# Reshaping a nanobody against N-acylneuraminate cytidylyltransferase

The target is N-acylneuraminate cytidylyltransferase: MKNSSQSGLQEPVKSSSQSGLQEPVKNSSQSGPQRSVKHIAVIPARSGSKGLRDKNIKPLNGKPLMAYSIEAALESGLFDCVHVSTDSPDYAKTAQKYGADVPFLRSRELSSDTATTWDAMRFVLQEYEKLGKEFDTLAVLQPTSPLRTCQDIRSAYRILEEKQADSVVGVCEVEHSPLWSNTLPEDGCLKGFIREDANGPRQKLSSYYRINGAVYIVSVPLLLKKGTLYGERGYACIMSKEHSIDIDDELDFAMAEFLLGHILHL

The starting binder is a nanobody: ELQLVESGGGLVQAGGSLTVSCAASGRTISTFNMGWSRQAPGKERELVAVILSSGITGYADTVKGRFTISRDNAKNTLYLQMNSLKPEDTAMYYCAAKDVDSGSWSYWGQGTQVTVSG

Predicted complex (target, then binder):
């Protein structure tokens, strides 16, 4: 019966700043009122890091590691919500200090070794739906990629729009062709180890790329229906190797700290 | 596989200079992120300098302006030029390499001792 009238109950559409770098996917429904496309960024920051203790809140040049992802997401101007998914109230307080939303914590079941990233992302969407908020895209911004910039995020969303993609994933060029790698049988025989397409001159080998873990964008319908980041219309966002640095251990952390001002122009 | 051997350590007076080297074999170093770590007696190992495969360099605050990391791809050798040495720089110096594709610092030398007296 009653339409969901624009009167009195409509929240202002949280449009991006109308800058040329914000290109939300437009709603083209033929049967209902037009609404803006809504984007959520999720920064997964569990407290049980196996490598570095409390890695996600460890200061990198004076700011918690996860703050770099929070600030990149906020500075991009693309997101209606920048959410930190954590099991820790202390991490939640830290995230909120840097401008993230944490209206709920990650459940203990979703913090286990057997929980998938997608179970955790689906949980976030379900909890926001209970709060009356729905989104059209979800971006995963791992805090262990502190050198991924707001411009990298903007480039990924540009690809999403231009290709009419259902997903975009950050990649970087690998230093060595995987064509020179293979499994090894127990007897050590090298028959078939070097693929025929890898026997040519090295300058003729194709460039190879790896998923860098720094940016994932997925349509919410795809995530909810199939539980995947990799849709049939998925596209790569090529990032530099420097922006693709990933923090696993103390040396990675120190390396990132040494390079932070150079790479982020701080 | 990549193997790393440091050399060039020794005794030097405070305020002096020293260059340590890391000769690599088995693989070319041009595609690795590389660094120098040091460990003083009774202290934890600390990274002091890094050079990315791209050639970008970075330094700990304690050595910035005094130490220079460089790489000679033709000789497959990493260098650390240490100037204005202080007694606090006394440590075993280790060369390390990370394959940018594999995500770990898996390659280490056995170290070369630098001792700064005075």
């Amino acid at each position: 019966m009653k339409n969901s009238s624009q009167s009195g109950l409509q929240e202002p559409v949280k449009s991006s700043s109308q800058s040329g770098l914000q290109e939300p996917v437009k709603n083209s429904s033929q049967s209902g009122p037009q609404r803006s496309v809504k984007h959520i960024a999720v920064i997964p920051a569990r407290s049980g890091s196996k490598g570095l203790r409390d890695k996600n809140i460890k200061p990198l040049n004076g700011k918690p590691l996860m703050a770099y992802s929070i600030e990149a997401a906020l500075e991009s101007g693309l997101f209606d919500c920048v959410h930190v998914s954590t099991d820790s109230p202390d991490y939640a307080k830290t995230a909120q200090k840097y401008g993230a939303d944490v209206p709920f914590l990650r459940s203990r079941e979703l913090s286990s070794d057997t929980a998938t990233t997608w179970d955790a992302m689906r949980f976030v969407l379900q909890e926001y739906e209970k709060l009356g908020k729905e989104f059209d895209t979800l971006a995963v911004l791992q805090p262990t990629s502190p050198l991924r910039t707001c411009q990298d995020i903007r480039s990924a969303y540009r690809i999403l729009e231009e290709k009419q993609a259902d997903s975009v994933v950050g990649v970087c060029e690998v230093e060595h062709s995987p064509l020179w790698s293979n499994t090894l049988p127990e007897d050590g025989c090298l028959k078939g180890f070097i693929r025929e397409d890898a026997n040519g001159p090295r300058q003729k080998l194709s460039s190879y790329y790896r998923i860098n873990g720094a940016v994932y964008i997925v349509s919410v319908p795809l995530l909810l229906k199939k539980g995947t980041l990799y849709g049939e219309r998925g596209y790569a966002c090529i990032m530099s190797k420097e922006h693709s640095i990933d923090i696993d251990d103390e040396l990675d952390f120190a390396m990132a700290e040494f390079l932070l001002g150079h790479i982020l122009h701080l | 596989e990549l193997q790393l051997v440091e050399s060039g350590g020794g005794l030097v007076q405070a305020g002096g200079s020293l260059t340590v080297s890391c000769a690599a074999s088995g693989r070319t170093i041009s595609t690795f992120n590389m660094g120098w770590s040091r460990q003083a007696p009774g202290k934890e190992r600390e990274l002091v300098a890094v050079i990315l495969s791209s050639g970008i360099t970075g330094y700990a605050d304690t050595v910035k302006g005094r130490f220079t990391i460089s790489r000679d791809n033709a000789k497959n050798t990493l260098y650390l030029q240490m100037n204005s040495l202080k007694p606090e720089d006394t440590a075993m110096y280790y060369c390390a390499a990370k394959d940018v594709d594999s995500g770990s610092w898996s390659y280490w030398g056995q170290g070369t001792q630098v001792t700064v007296s005075g």

The site has two kinds of surface. Target helices present a hydrophobic patch made of L251, A254, M255, F258, L259 and I263, with charged residues such as E242 and D252 nearby. A more polar region includes the target's V174–H176 loop and R210, on a strand.

The starting nanobody covers the patch with L47, V50, L52, W105 and W108, and reaches the polar region with all three of its binding loops, or CDRs. Numbering runs sequentially along each chain, with no antibody scheme applied. Every structure and binding effect described here is computed rather than measured. Each round makes substitutions in the working design, the best one so far.

## Round 1: V100→T

V100, in CDR3, rests against target E175, and its backbone hydrogen-bonds to target R210. Once V100→T is in the sequence, predicted affinity is about the same.

Threonine loses the E175 contact but keeps the backbone bond, which may be why the swap matters little. The starting sequence remains the working design.

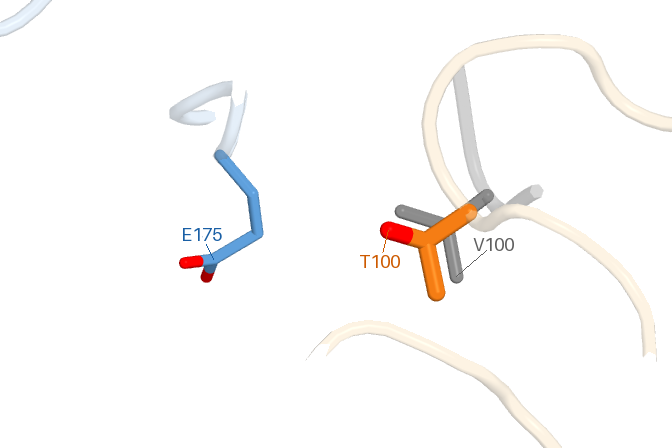
V100→T beside target E175, with the old side chain gray, the new one orange and the target blue. The close-ups each come from a single predicted structure, whose polar contacts are dashed; the description keeps to bonds found in a majority of the models.

## Round 2: G58→T + Y59→F

Both CDR2 residues graze target F258, and G58 also brushes L259. The variant's modelled grip is far looser than before.

No reliable pose emerges, so contacts cannot say whether the added bulk at 58 or the missing hydroxyl at 59 is responsible. The pair is dropped.

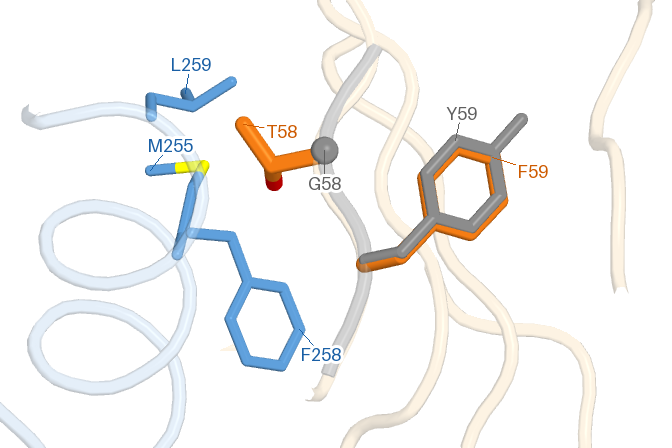
G58→T + Y59→F laid onto the earlier pose, near target M255, F258 and L259.

## Round 3: S53→R + Y59→M

In CDR2, S53 hydrogen-bonds to target E175, while Y59 skims target F258. Relative to the working design, the pair is predicted to be highly detrimental to binding.

Arginine might seem a natural partner for glutamate, but the variant cannot be placed on the target with confidence. Either substitution could be at fault, and neither is kept.

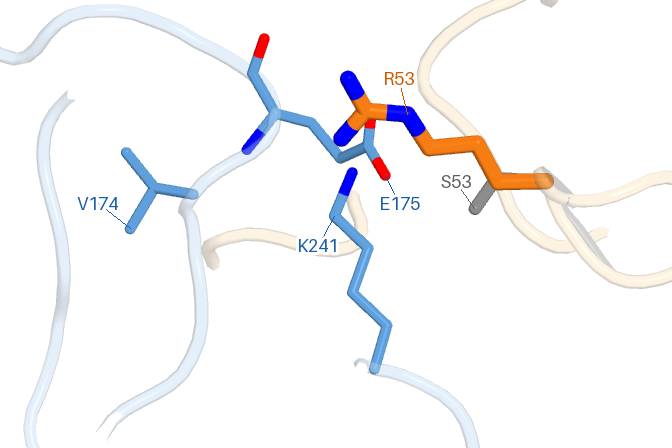
S53→R laid onto the earlier pose, near target V174, E175 and K241.

## Round 4: S53→T + S104→G

S53 has its hydrogen bond to target E175, whereas S104, in CDR3, makes no lasting contact. Compared with the working design, these substitutions produce tighter predicted binding.

T53 keeps the bond and also nestles against E175, while G104 makes no steady contact. The pose shifts, bringing binder A96 against target L251 and binder K98 against D252 and M255, though some other contacts go. Threonine's extra methyl group or glycine's flexibility could be behind the gain. Both enter the working design.

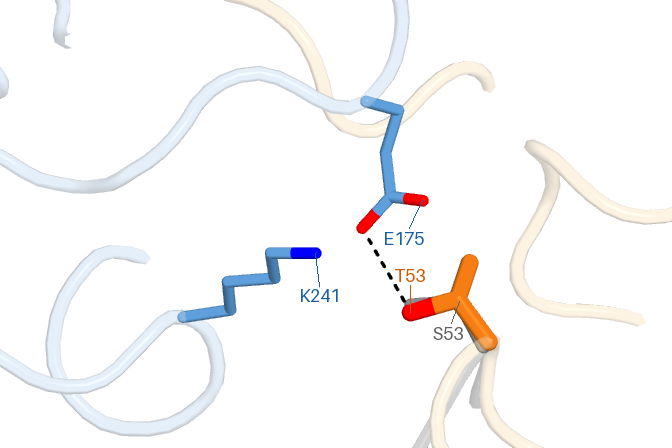
S53→T with target E175 and K241.

## Round 5: G35→A + S106→G

G35, in CDR1, only brushes target M255. S106, in CDR3, hydrogen-bonds to target D249 and leans on L251. With both substitutions in place, affinity is expected to be lower.

Neither new residue holds a target contact, and the pose moves, separating binder A96 from target L251. Losing the serine side chain is a plausible cause, though alanine may contribute. The working design stands.

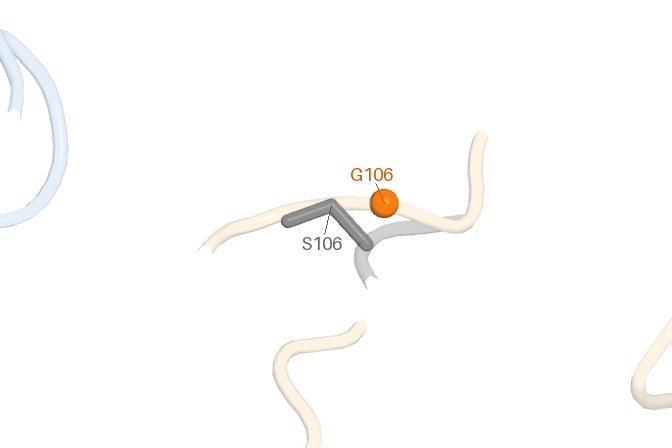
S106→G, with the old binder laid onto the new pose and no target residue close enough to draw.

## Round 6: L52→I + S102→G

L52, in CDR2, lies against target E242 and L259, and S102, in CDR3, touches target R210. This variant's predicted hold is looser than before.

Isoleucine keeps leucine's partners, but glycine gives up R210, and binder S106 slips off target L251. The lost contacts may explain the decline, although isoleucine's different branching could also matter. Both substitutions are set aside.

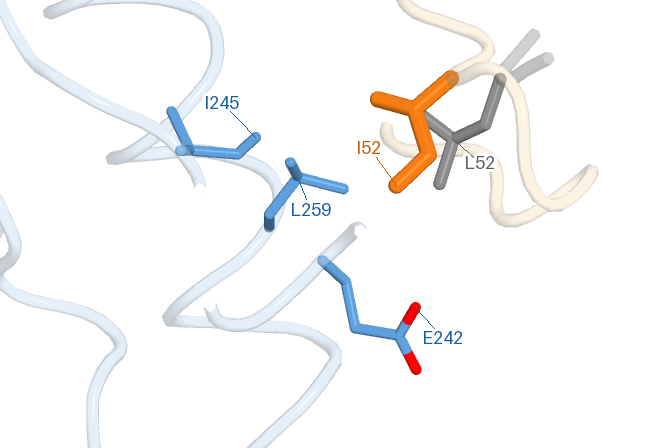
L52→I among target E242, I245 and L259.

## Round 7: T31→N + D101→Y

T31, in CDR1, touches target E175, and D101, in CDR3, hydrogen-bonds to that residue's backbone. The combination is predicted to harm binding relative to the working design.

N31 keeps its contact and adds a bond to the E175 backbone. Y101 lies against target V174 and R210 but forfeits aspartate's hydrogen bond, and binder T53 and V100 lose their snug fit with E175. A small polar group may suit this loop better than a ring. Neither change carries forward.

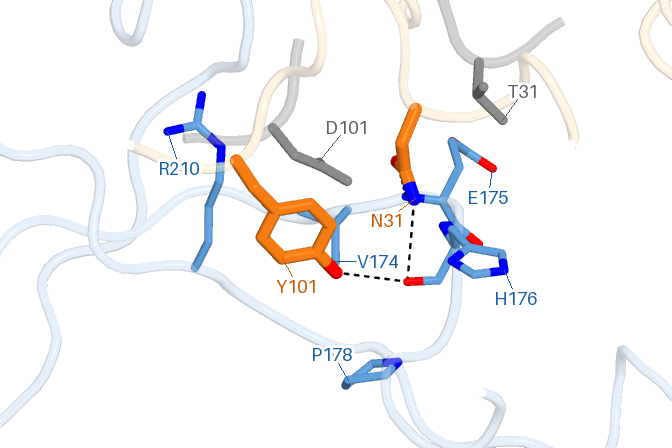
T31→N + D101→Y with target V174, E175, H176, P178 and R210.

## Round 8: T31→N + I56→K

T31 sits against target E175, and I56, in CDR2, against target I263. Together the substitutions produce computed binding roughly equivalent to that of the working design, which is retained.

Both new residues keep those partners, lysine perhaps using its hydrocarbon stem in place of isoleucine. Since T31→N is tolerated here, D101→Y becomes the likelier culprit in round 7.

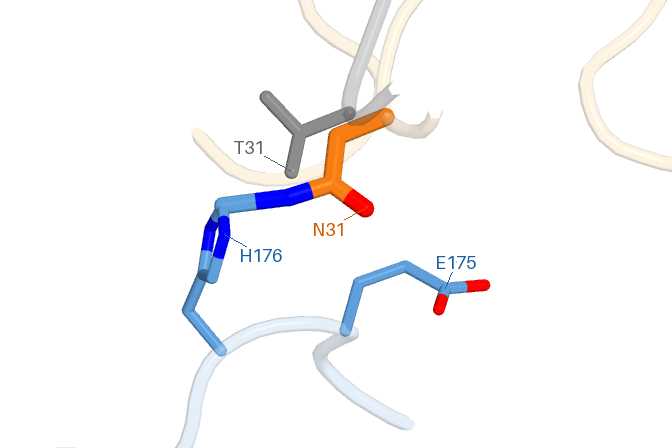
T31→N beside target E175 and H176.

## Round 9: T53→D + G58→N

In CDR2, T53 touches and hydrogen-bonds to target E175, while G58 has only glancing contact with target F258 and I263. Once these substitutions are in, predicted affinity is far lower.

There is no dependable pose to inspect. Aspartate could be repelled by E175, and polar asparagine may be a poor match for the hydrophobic patch. The pair is discarded.

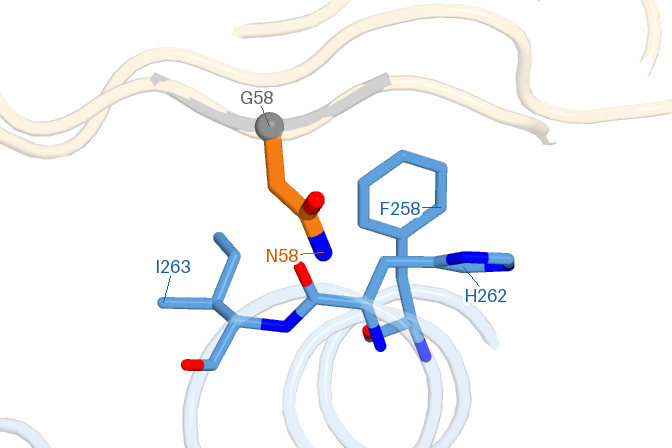
G58→N laid onto the earlier pose, near target F258, H262 and I263.

## Round 10: I56→Y + D101→Q

Binder I56 contacts target I263, and binder D101 bonds to the backbone of target E175. The variant's expected grip is much weaker than before.

Its placement is uncertain, leaving the cause open. Glutamine is longer than aspartate and uncharged, so it might disrupt the backbone bond, but tyrosine's bulk is also a suspect. The working design is unchanged.

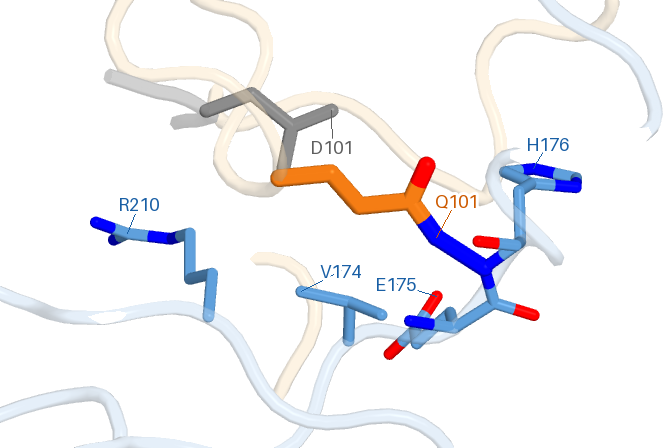
D101→Q with target V174, E175, H176 and R210.

## Round 11: N33→W

N33, in CDR1, rests on target M255. N33→W is predicted to benefit binding relative to the working design.

Tryptophan keeps M255 and extends to target K241, E242, I245 and L259. Binder V50 and L52 gain hydrophobic contacts too, although some packing around target E175 is lost. The broad ring probably fills space that asparagine leaves open, covering nonpolar side chains and the stems of charged ones. This lone substitution earns the credit and joins the working design.

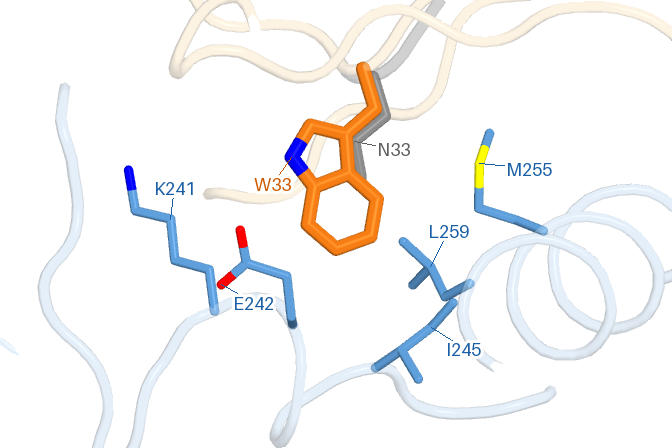
N33→W among target K241, E242, I245, M255 and L259.

## Round 12: G58→M + K98→Y

G58 lightly touches target F258 and I263, and K98, in CDR3, forms a salt bridge with target D252. Compared with the working design, the pair gives about equal predicted binding.

In a shifted pose, M58 meets target F258, L259 and H262, while Y98 trades the salt bridge for contact with I245 and M255. Gains and losses may cancel. Position 58 can evidently accept a large side chain in this setting, but the pair is not adopted.

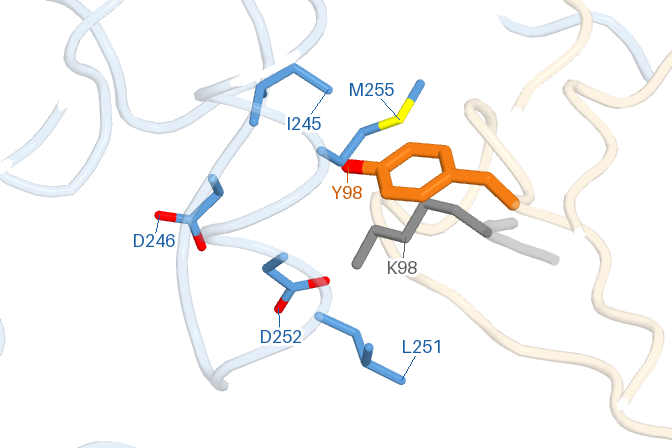
K98→Y with target I245, D246, L251, D252 and M255.

## Round 13: G104→N

G104, in CDR3, only just reaches target D252. With G104→N in the sequence, modelled affinity falls sharply.

Asparagine finds no steady partner, and the pose shifts, parting binder W33 from target L259 and binder L52 from I263. Glycine may permit a loop shape or close approach that asparagine hinders, so G104 stays.

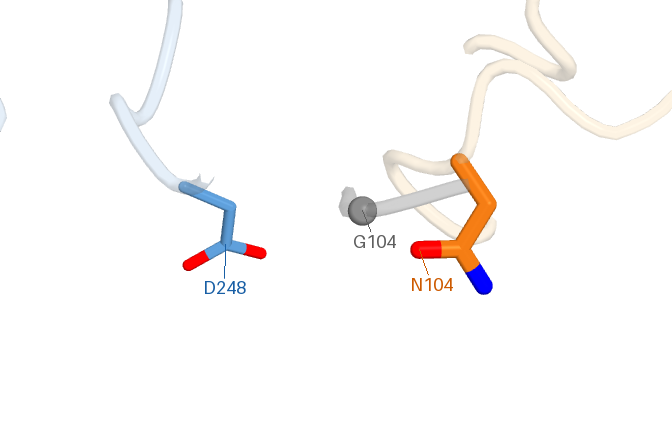
G104→N near target D248.

## Round 14: V100→T + W105→Y

In CDR3, V100 bonds through its backbone to target R210. W105, despite its starting contacts, has no stable target partner in the working design. The variant's predicted grip is tighter than before.

T100 keeps the backbone bond, Y105 makes no steady contact, and binder D101 loses a salt bridge to target K241, so the contacts do not explain the gain. V100→T alone is neutral in round 1, which hints at a role for tyrosine, but the background has since changed. Both are kept.

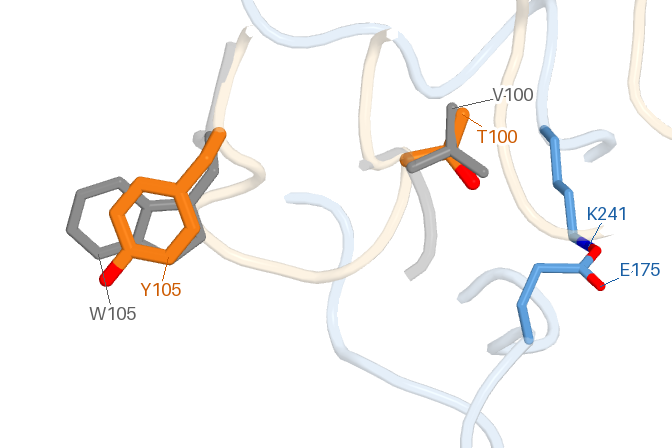
V100→T + W105→Y with target E175 and K241.

## The resulting design

The best design overall carries N33→W + S53→T + V100→T + S104→G + W105→Y. It is predicted to bind far better than the start, with a confidently modelled interface.

Its sequence is: ELQLVESGGGLVQAGGSLTVSCAASGRTISTFWMGWSRQAPGKERELVAVILTSGITGYADTVKGRFTISRDNAKNTLYLQMNSLKPEDTAMYYCAAKDTDSGGYSYWGQGTQVTVSG

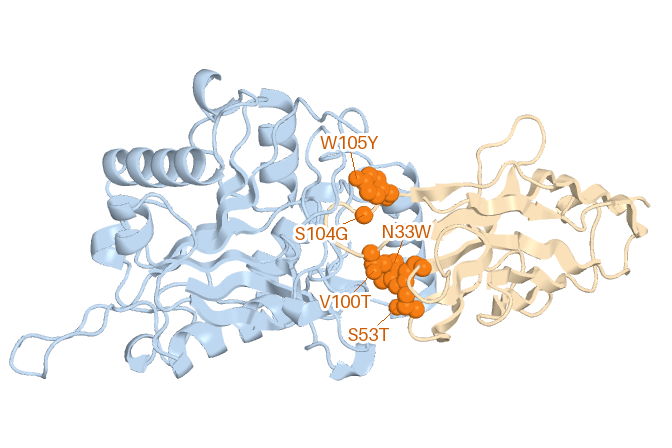
The whole final complex, with the target pale blue, the binder pale orange and side chains that differ from the start as orange spheres.

## What this target wants

The predictions favor broad hydrophobic coverage of the target's helices. The clearest lesson is tryptophan at binder position 33, reaching target I245, M255 and L259. Aliphatic binder residues L47, V50 and L52 cover more of the patch, while framework A96 and W108 meet target L251.

Around that core, they favor polar anchors: binder D101 against the target's E175–H176 loop, S106 bonded to target D249, and the backbones of positions 100 and 59 bonded to target R210 and H262, respectively. Binder K98 pairs with target D252, though that bridge appears replaceable when other contacts are gained. Glycine is preferred at 104, while T53, T100 and Y105 improve predictions only as members of pairs.

The predictions argue directly against asparagine at 104. Less certainly, because the substitutions come paired, they discourage a charge at 53, threonine or asparagine at 58, replacing Y59 or D101, and trimming S102 or S106 to glycine.